# Designing a minibinder for a GGDEF domain-containing protein

The target is a GGDEF domain-containing protein from Oceanobacillus.

Target sequence: MTGVNNRIAFLRSLKNIEGTLDKKYILAIVDIDNFKKINDTWGHYSGDECIVQFSRVLKENSEKYTPYRYGGDEFCLIFQDIDLEEAEEICGRIQEQLNKVDIKKLPDLNLTTSIGMAVYIDEMEVSEWFGCADRALYQAKEVRNAIRVY

Starting binder sequence: SPEALARIERETRLAFRVLGLEKAIEVAVSAEERGPDQDPNAPEPEEVVDEFEVAEREALREAIALFQ

Here is the predicted structure of the unmutated complex.
Amino acid sequence: MTGVNNRIAFLRSLKNIEGTLDKKYILAIVDIDNFKKINDTWGHYSGDECIVQFSRVLKENSEKYTPYRYGGDEFCLIFQDIDLEEAEEICGRIQEQLNKVDIKKLPDLNLTTSIGMAVYIDEMEVSEWFGCADRALYQAKEVRNAIRVY
Amino acid sequence: SPEALARIERETRLAFRVLGLEKAIEVAVSAEERGPDQDPNAPEPEEVVDEFEVAEREALREAIALFQ
């Protein structure tokens, strides 16, 4: 429906990355701010529209790094062979473009995202890598509409 | 202290997410390796992973309630 990879595809990609030495990876976990509140206030159809718009913004602004839908309102990006500054710039553009989305049925909604990022370090288990990005995401969520790096 | 309880709650949530990810990876990889001799009525890997996620949320909710 959204045109992004699913959770199974994400999990398999993590396994394929584990133990690689010649490539540089950066994980970004992207979460829609206040998604439960959006559903509670405007209903599930409005929440679904937010997912559709969010998915489109991600696809349009993630260049060659196809996003994965990890859960209902959580998405992941895996960057390969670029540095952290460049990955942060891509994530920043995603946030800028999301702020421009105008959902006609929800004119007062300011759709934003929180992003946690972590660099894959050699010999790291992919579950540890995910945990680092998740800690950064938690910090981003304390402010919202923010990017944090582990 | 309230700060210590908040930290424990955060670390508990993180631990559950990491353990859940590890189990979900095993499911995703195992389903890929089994191939076409699967029972056609067996649940799809996404359904199994989703069931683990639901169970994790419930277990996390119960664990947090015990600290309060």

All structures and binding outcomes here are computed predictions, and none has been measured.

## 1. A31D + E53D

Binder Ala31, in helix 1, has no steady target contact, while Glu53, in helix 2, forms a salt bridge with target Arg7. Were the binder to take on both mutations, the predicted result would be weaker binding, so the starting design remains the current lead.

Asp31 gains a salt bridge with target Arg12, and Asp53 still pairs with Arg7 while also resting against it. These contacts do not explain the loss.

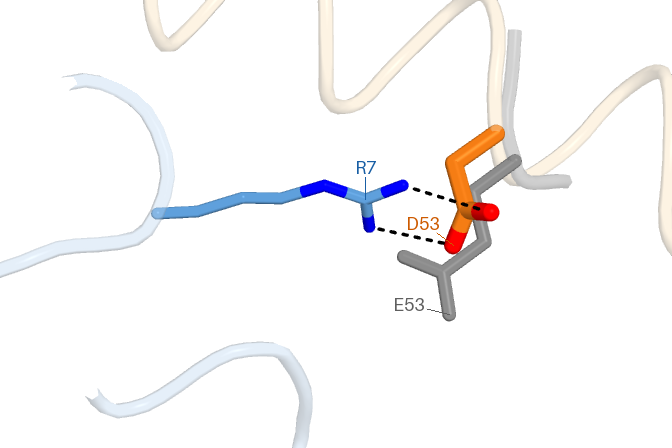
E53D beside target Arg7, with the old side chain in gray, the new one in orange and the target in blue. Throughout, dashed lines are the polar contacts of just the one model drawn; the text counts only contacts that most of the models share.

## 2. E11Q + E46F

Binder Glu11, in helix 1, forms a salt bridge with target Arg135, and Glu46, in helix 2, grazes target Arg7 and Ile8. This candidate is predicted to underperform the current lead by a wide margin.

It cannot be placed reliably on the target. Both mutations remove a negative charge near a target arginine, a plausible cost, though their effects cannot be separated.

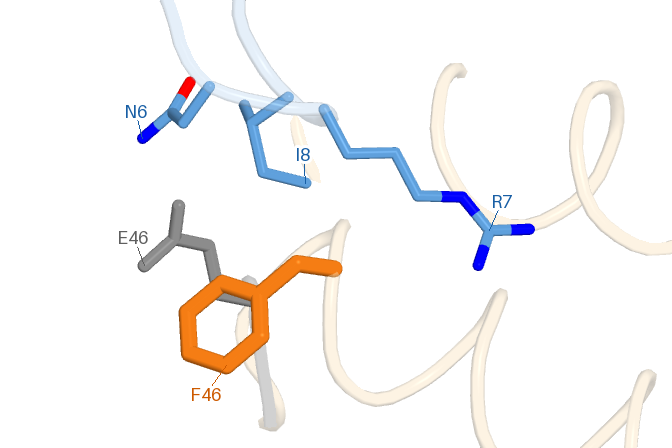
E46F, overlaid on the earlier design's pose, near target Asn6, Arg7 and Ile8.

## 3. R17M + E46H

Binder Arg17, in helix 1, forms salt bridges with target Glu74 and Asp134 and lies against Phe130. Binder Glu46 only brushes the target. Versus the current lead, the candidate is predicted to bind far worse.

No dependable bound structure emerges. Methionine is uncharged and cannot replace either salt bridge, which is a likely cause, although His46 may contribute.

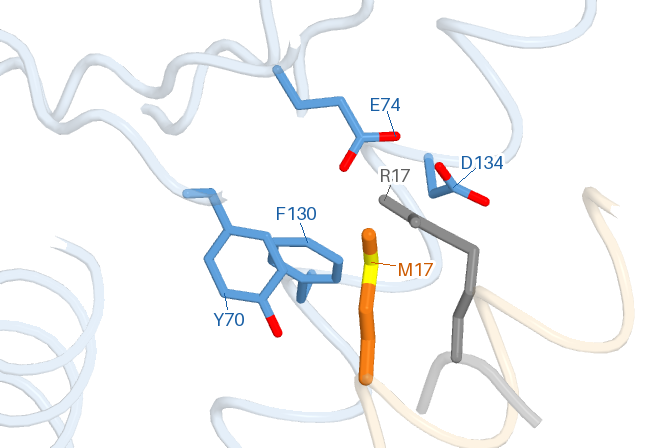
R17M with target Tyr70, Glu74, Phe130 and Asp134.

## 4. L14N

Binder Leu14, in helix 1, sits against target Gly131, Asp134 and Arg135. There is reason to expect that L14N strengthens binding, and this candidate becomes the current lead.

Asn14 hydrogen-bonds to the Gly131 backbone and to Asp134 and Arg135, while still packing against Arg135. Its amide can both donate and accept hydrogen bonds, which probably suits this polar patch better than leucine's hydrocarbon does.

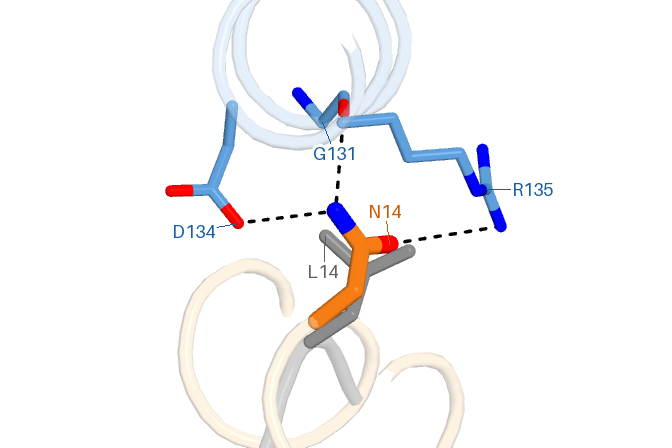
L14N with target Gly131, Asp134 and Arg135.

## 5. V49Y

Binder Val49, in helix 2, touches target Arg7. If it became tyrosine, predicted binding would weaken, so valine stays.

Tyr49 still touches Arg7, but binder Ala28 loses its contact with target Ile8 and its backbone hydrogen bond to target Arg12. Binder Glu32 also stops packing against Arg12. The bulky ring may nudge this part of the binder away.

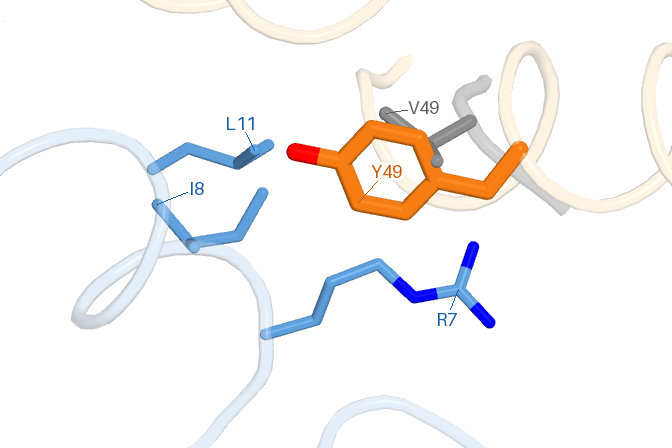
V49Y with target Arg7, Ile8 and Leu11.

## 6. N14L + I25L

Binder Asn14 hydrogen-bonds to target Gly131, Asp134 and Arg135, and Ile25, farther along helix 1, contacts target Leu11 and Lys15. In predicted binding, the pair falls far below the current lead.

The bound arrangement is uncertain. Restoring leucine gives up the polar side chain favored in candidate 4. However, the starting design has a defined interface with leucine there, so I25L probably adds to the damage.

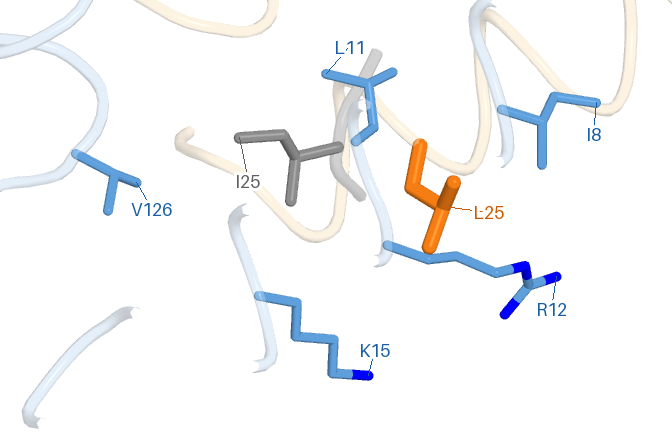
I25L with target Ile8, Leu11, Arg12, Lys15 and Val126.

## 7. A28E + P45Y

Binder Ala28, in helix 1, nestles against target Ile8 and Leu11, with its backbone hydrogen-bonded to Arg12. Pro45, in the binder's loop, also touches Ile8. Compared with the current lead, this candidate is expected to bind much worse.

There is no trustworthy pose to inspect. Glutamate may force bulk and charge into a tight hydrophobic contact, and replacing the rigid proline may reshape the loop.

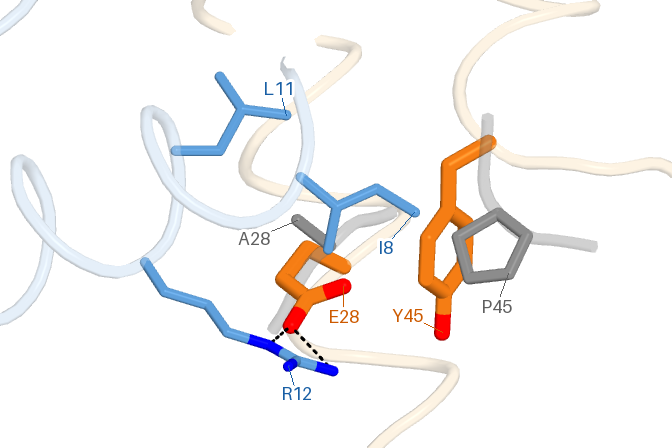
A28E + P45Y with target Ile8, Leu11 and Arg12.

## 8. E22R + F52L

Binder Glu22, in helix 1, touches and hydrogen-bonds to target Ser127, while Phe52, in helix 2, has no lasting target contact. The pair is expected to make binding stronger, and both mutations join L14N in the current lead.

Arg22 keeps the hydrogen bond and adds a salt bridge with target Glu125, although binder Leu21 loses contact with target Leu14. Leu52 stays out of the interface. Placing a positive charge beside Glu125 is the likeliest explanation, but neither mutation is tested alone.

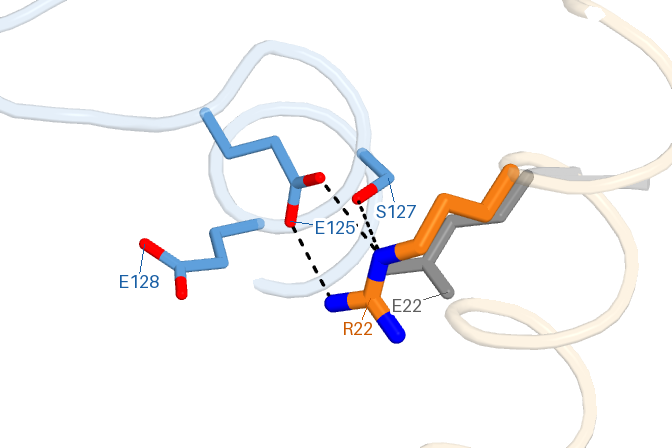
E22R with target Glu125, Ser127 and Glu128.

## 9. N14W + D50Q

Binder Asn14 holds its hydrogen bonds to target Gly131, Asp134 and Arg135, and Asp50, in helix 2, forms a salt bridge with target Arg7. Adopting both mutations would lower predicted binding, so neither is kept.

Trp14 lies against target Arg135 and Tyr138 without those hydrogen bonds, and Gln50 trades the salt bridge for a hydrogen bond. This fits a preference for a small polar residue at position 14, though D50Q may also matter.

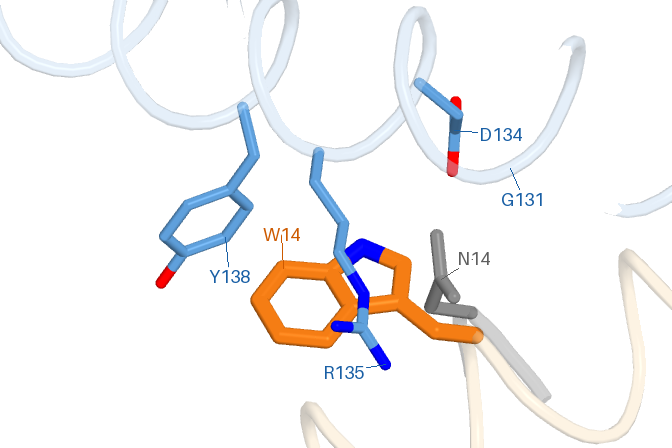
N14W with target Gly131, Asp134, Arg135 and Tyr138.

## 10. D50M + E53A

Binder Asp50 and Glu53 both form salt bridges with target Arg7. The candidate roughly matches the current lead in predicted binding and is not carried forward.

Neither new residue keeps a steady target contact, and the pose shifts. Binder Arg13 and Leu21 gain packing against target Tyr138 and Leu14, respectively, while binder Ile25, Pro45 and Glu46 lose contacts. The salt bridges may be worth little, or the shift may compensate for them.

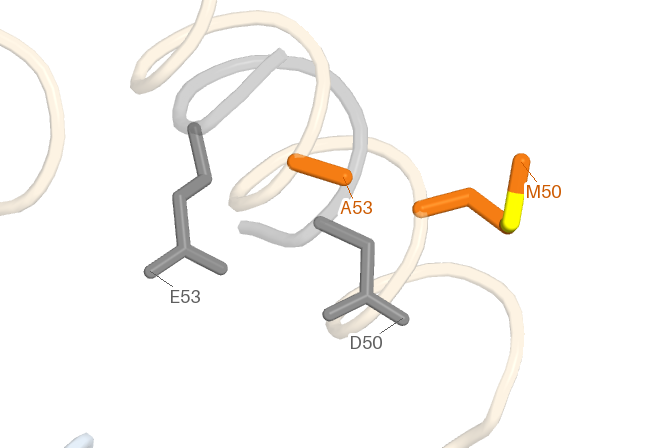
D50M + E53A, with the old binder overlaid on the new pose and no target residue near enough to draw.

## 11. R10A

Binder Arg10, in helix 1, leans on target Tyr138. Versus the current lead, R10A is predicted to bind about equally well, and arginine stays.

Ala10 still touches Tyr138, suggesting that this contact needs neither a long side chain nor a charge.

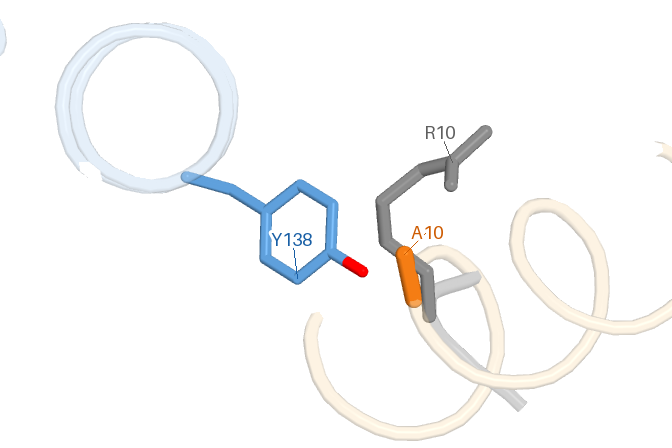
R10A beside target Tyr138.

## 12. G20Y + P36I

Neither binder Gly20, in helix 1, nor Pro36, in the loop, consistently touches the target. There is reason to expect stronger binding from this pair, and both mutations enter the current lead.

Tyr20 packs against target Tyr70 and hydrogen-bonds to target Arg7, while Ile36 makes no steady contact. The pose shifts, and binder Pro40 gains a backbone-to-backbone hydrogen bond with target Asn6. Packing also changes as in candidate 10, with gains at binder Arg13 and Leu21 and losses at Ile25, Pro45 and Glu46. Tyrosine plausibly fills space that glycine leaves empty, though the altered loop may share the credit.

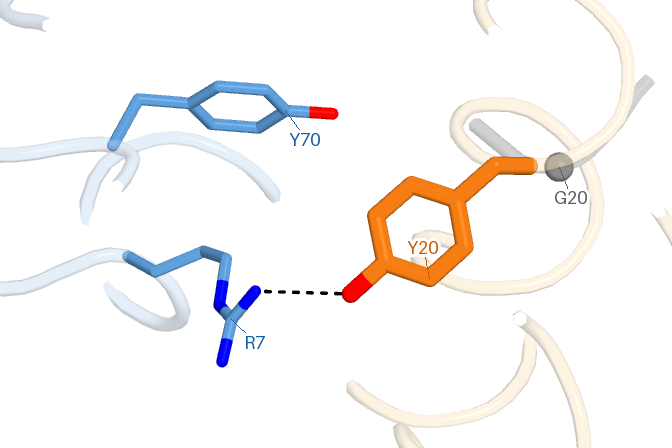
G20Y with target Arg7 and Tyr70.

## 13. Y20W + L21W

Binder Tyr20 engages target Arg7 and Tyr70, and neighboring Leu21 sits among target Leu11, Leu14, Tyr70, Ser127 and Phe130. Were both to become tryptophan, predicted binding would drop sharply.

Trp20 only skims Arg7 and Tyr70. Trp21 reaches target Phe10 but leaves Ser127. Binder Leu52 now touches Arg7, while Ala28 loses its hydrogen bond to target Arg12. Two large rings are probably more than this site can comfortably hold.

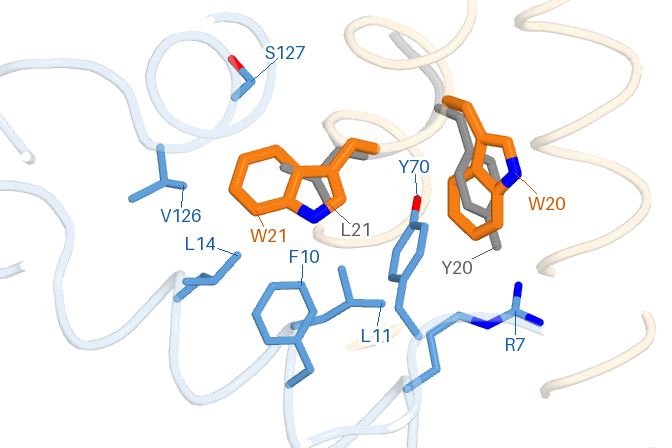
Y20W + L21W with target Arg7, Phe10, Leu11, Leu14, Tyr70 and Ser127.

## 14. R10Q

Binder Arg10 still rests on target Tyr138. In the predictions, R10Q stands about level with the current lead and is not adopted.

Gln10 keeps that contact, as alanine does, reinforcing the inference that this position is tolerant.

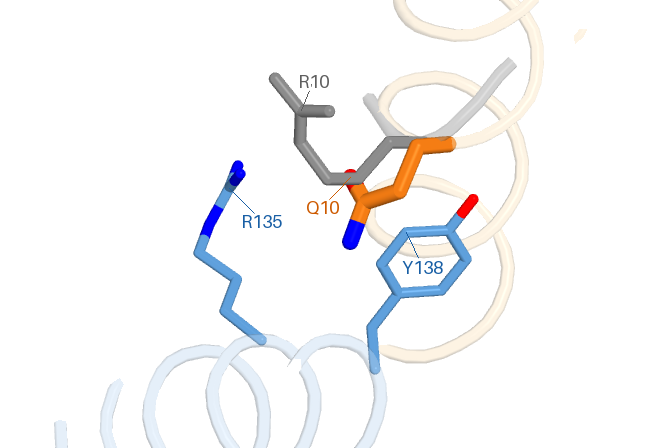
R10Q with target Arg135 and Tyr138.

## 15. E11D + L21R

Binder Glu11 pairs with target Arg135, and Leu21 occupies the largely hydrophobic patch around target Leu11, Leu14, Tyr70 and Phe130. Against the current lead, the candidate is predicted to bind far worse.

Its position on the target cannot be assigned with confidence. Burying arginine's charge in that patch would probably be costly, and the shorter Asp11 may reach Arg135 less easily.

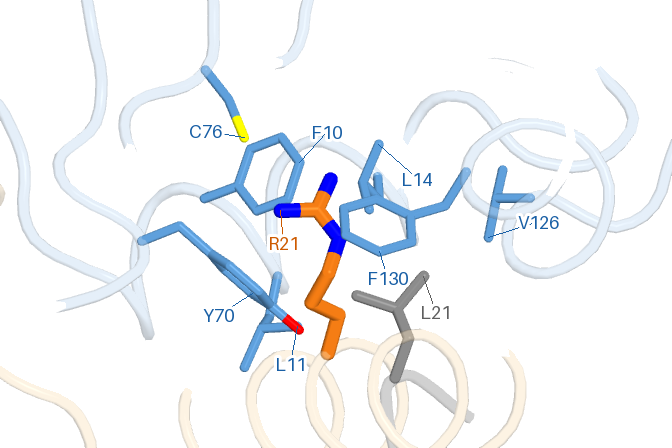
L21R, overlaid on the earlier design's pose, among target Phe10, Leu11, Leu14, Tyr70 and Phe130.

## 16. R13L + Q38H

Binder Arg13, in helix 1, forms a salt bridge with target Asp134 and touches Tyr138, but lies near the positive Lys141. Gln38, in the binder's loop, packs against and hydrogen-bonds to target Arg12. Binding is expected to be about unchanged, and the current lead stays.

Leu13 loses steady contact with the target, and His38 hydrogen-bonds to target Asn6 instead. Relief from repulsion and the replacement hydrogen bond may offset the losses.

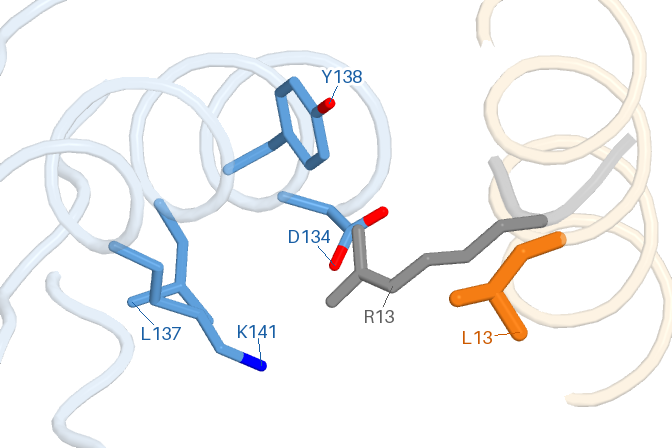
R13L with target Asp134, Leu137, Tyr138 and Lys141.

## 17. I25L + E44D

Binder Ile25 contacts target Leu11 and Lys15. Glu44, in the binder's loop, touches target Asn6 and Ile8 and hydrogen-bonds to the backbone of Arg7 and Ile8. Taking on both mutations would weaken predicted binding, so neither is kept.

Leu25 retains only Leu11, and Asp44 disengages. Binder Arg13 and Ala28 lose contacts, although Tyr20, Glu46 and Val49 gain some. Aspartate may be too short to reach the target backbone, and leucine's different branching may fit less well, consistent with candidate 6.

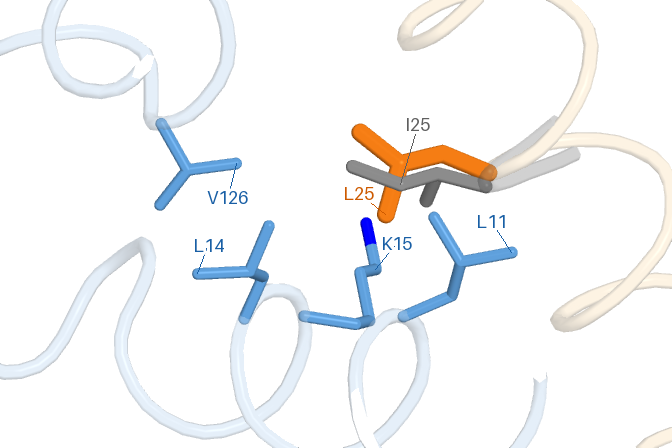
I25L with target Leu11, Leu14, Lys15 and Val126.

## What the target wants from a binder

The best design is candidate 12, carrying L14N + G20Y + E22R + P36I + F52L. It is predicted to bind far better than the start, with a confidently modelled interface.

Final binder sequence: SPEALARIERETRNAFRVLYLRKAIEVAVSAEERGIDQDPNAPEPEEVVDELEVAEREALREAIALFQ

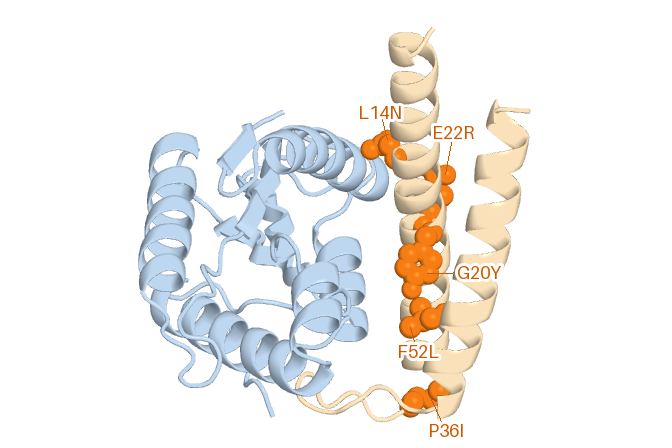
The final complex, with the target in pale blue, the binder in pale orange and side chains that differ from the start as orange spheres.

The predictions favor an interface carried mainly by binder helix 1. The clearest preference is for a compact hydrogen-bonding residue at position 14, where asparagine meets target Gly131, Asp134 and Arg135.

Most other preferences rest on paired mutations and are less certain. The predictions favor complementary charges, with binder Glu11 facing target Arg135, Arg17 facing Glu74 and Asp134, and Arg22 facing Glu125. They also favor tyrosine at binder position 20, leucine at 21 in the hydrophobic patch, isoleucine at 25 and a small alanine at 28. In the loop, Glu44 appears to have the length needed to reach the target backbone.

Binder position 10 tolerates varied side chains, as do the pairs 13 and 38, and 50 and 53, in some combinations. The predictions argue against tyrosine at 49 and, more tentatively, against hydrophobic residues at 14, charge at 21 or 28, tryptophans at both 20 and 21, and removing the charge at 11 or 17.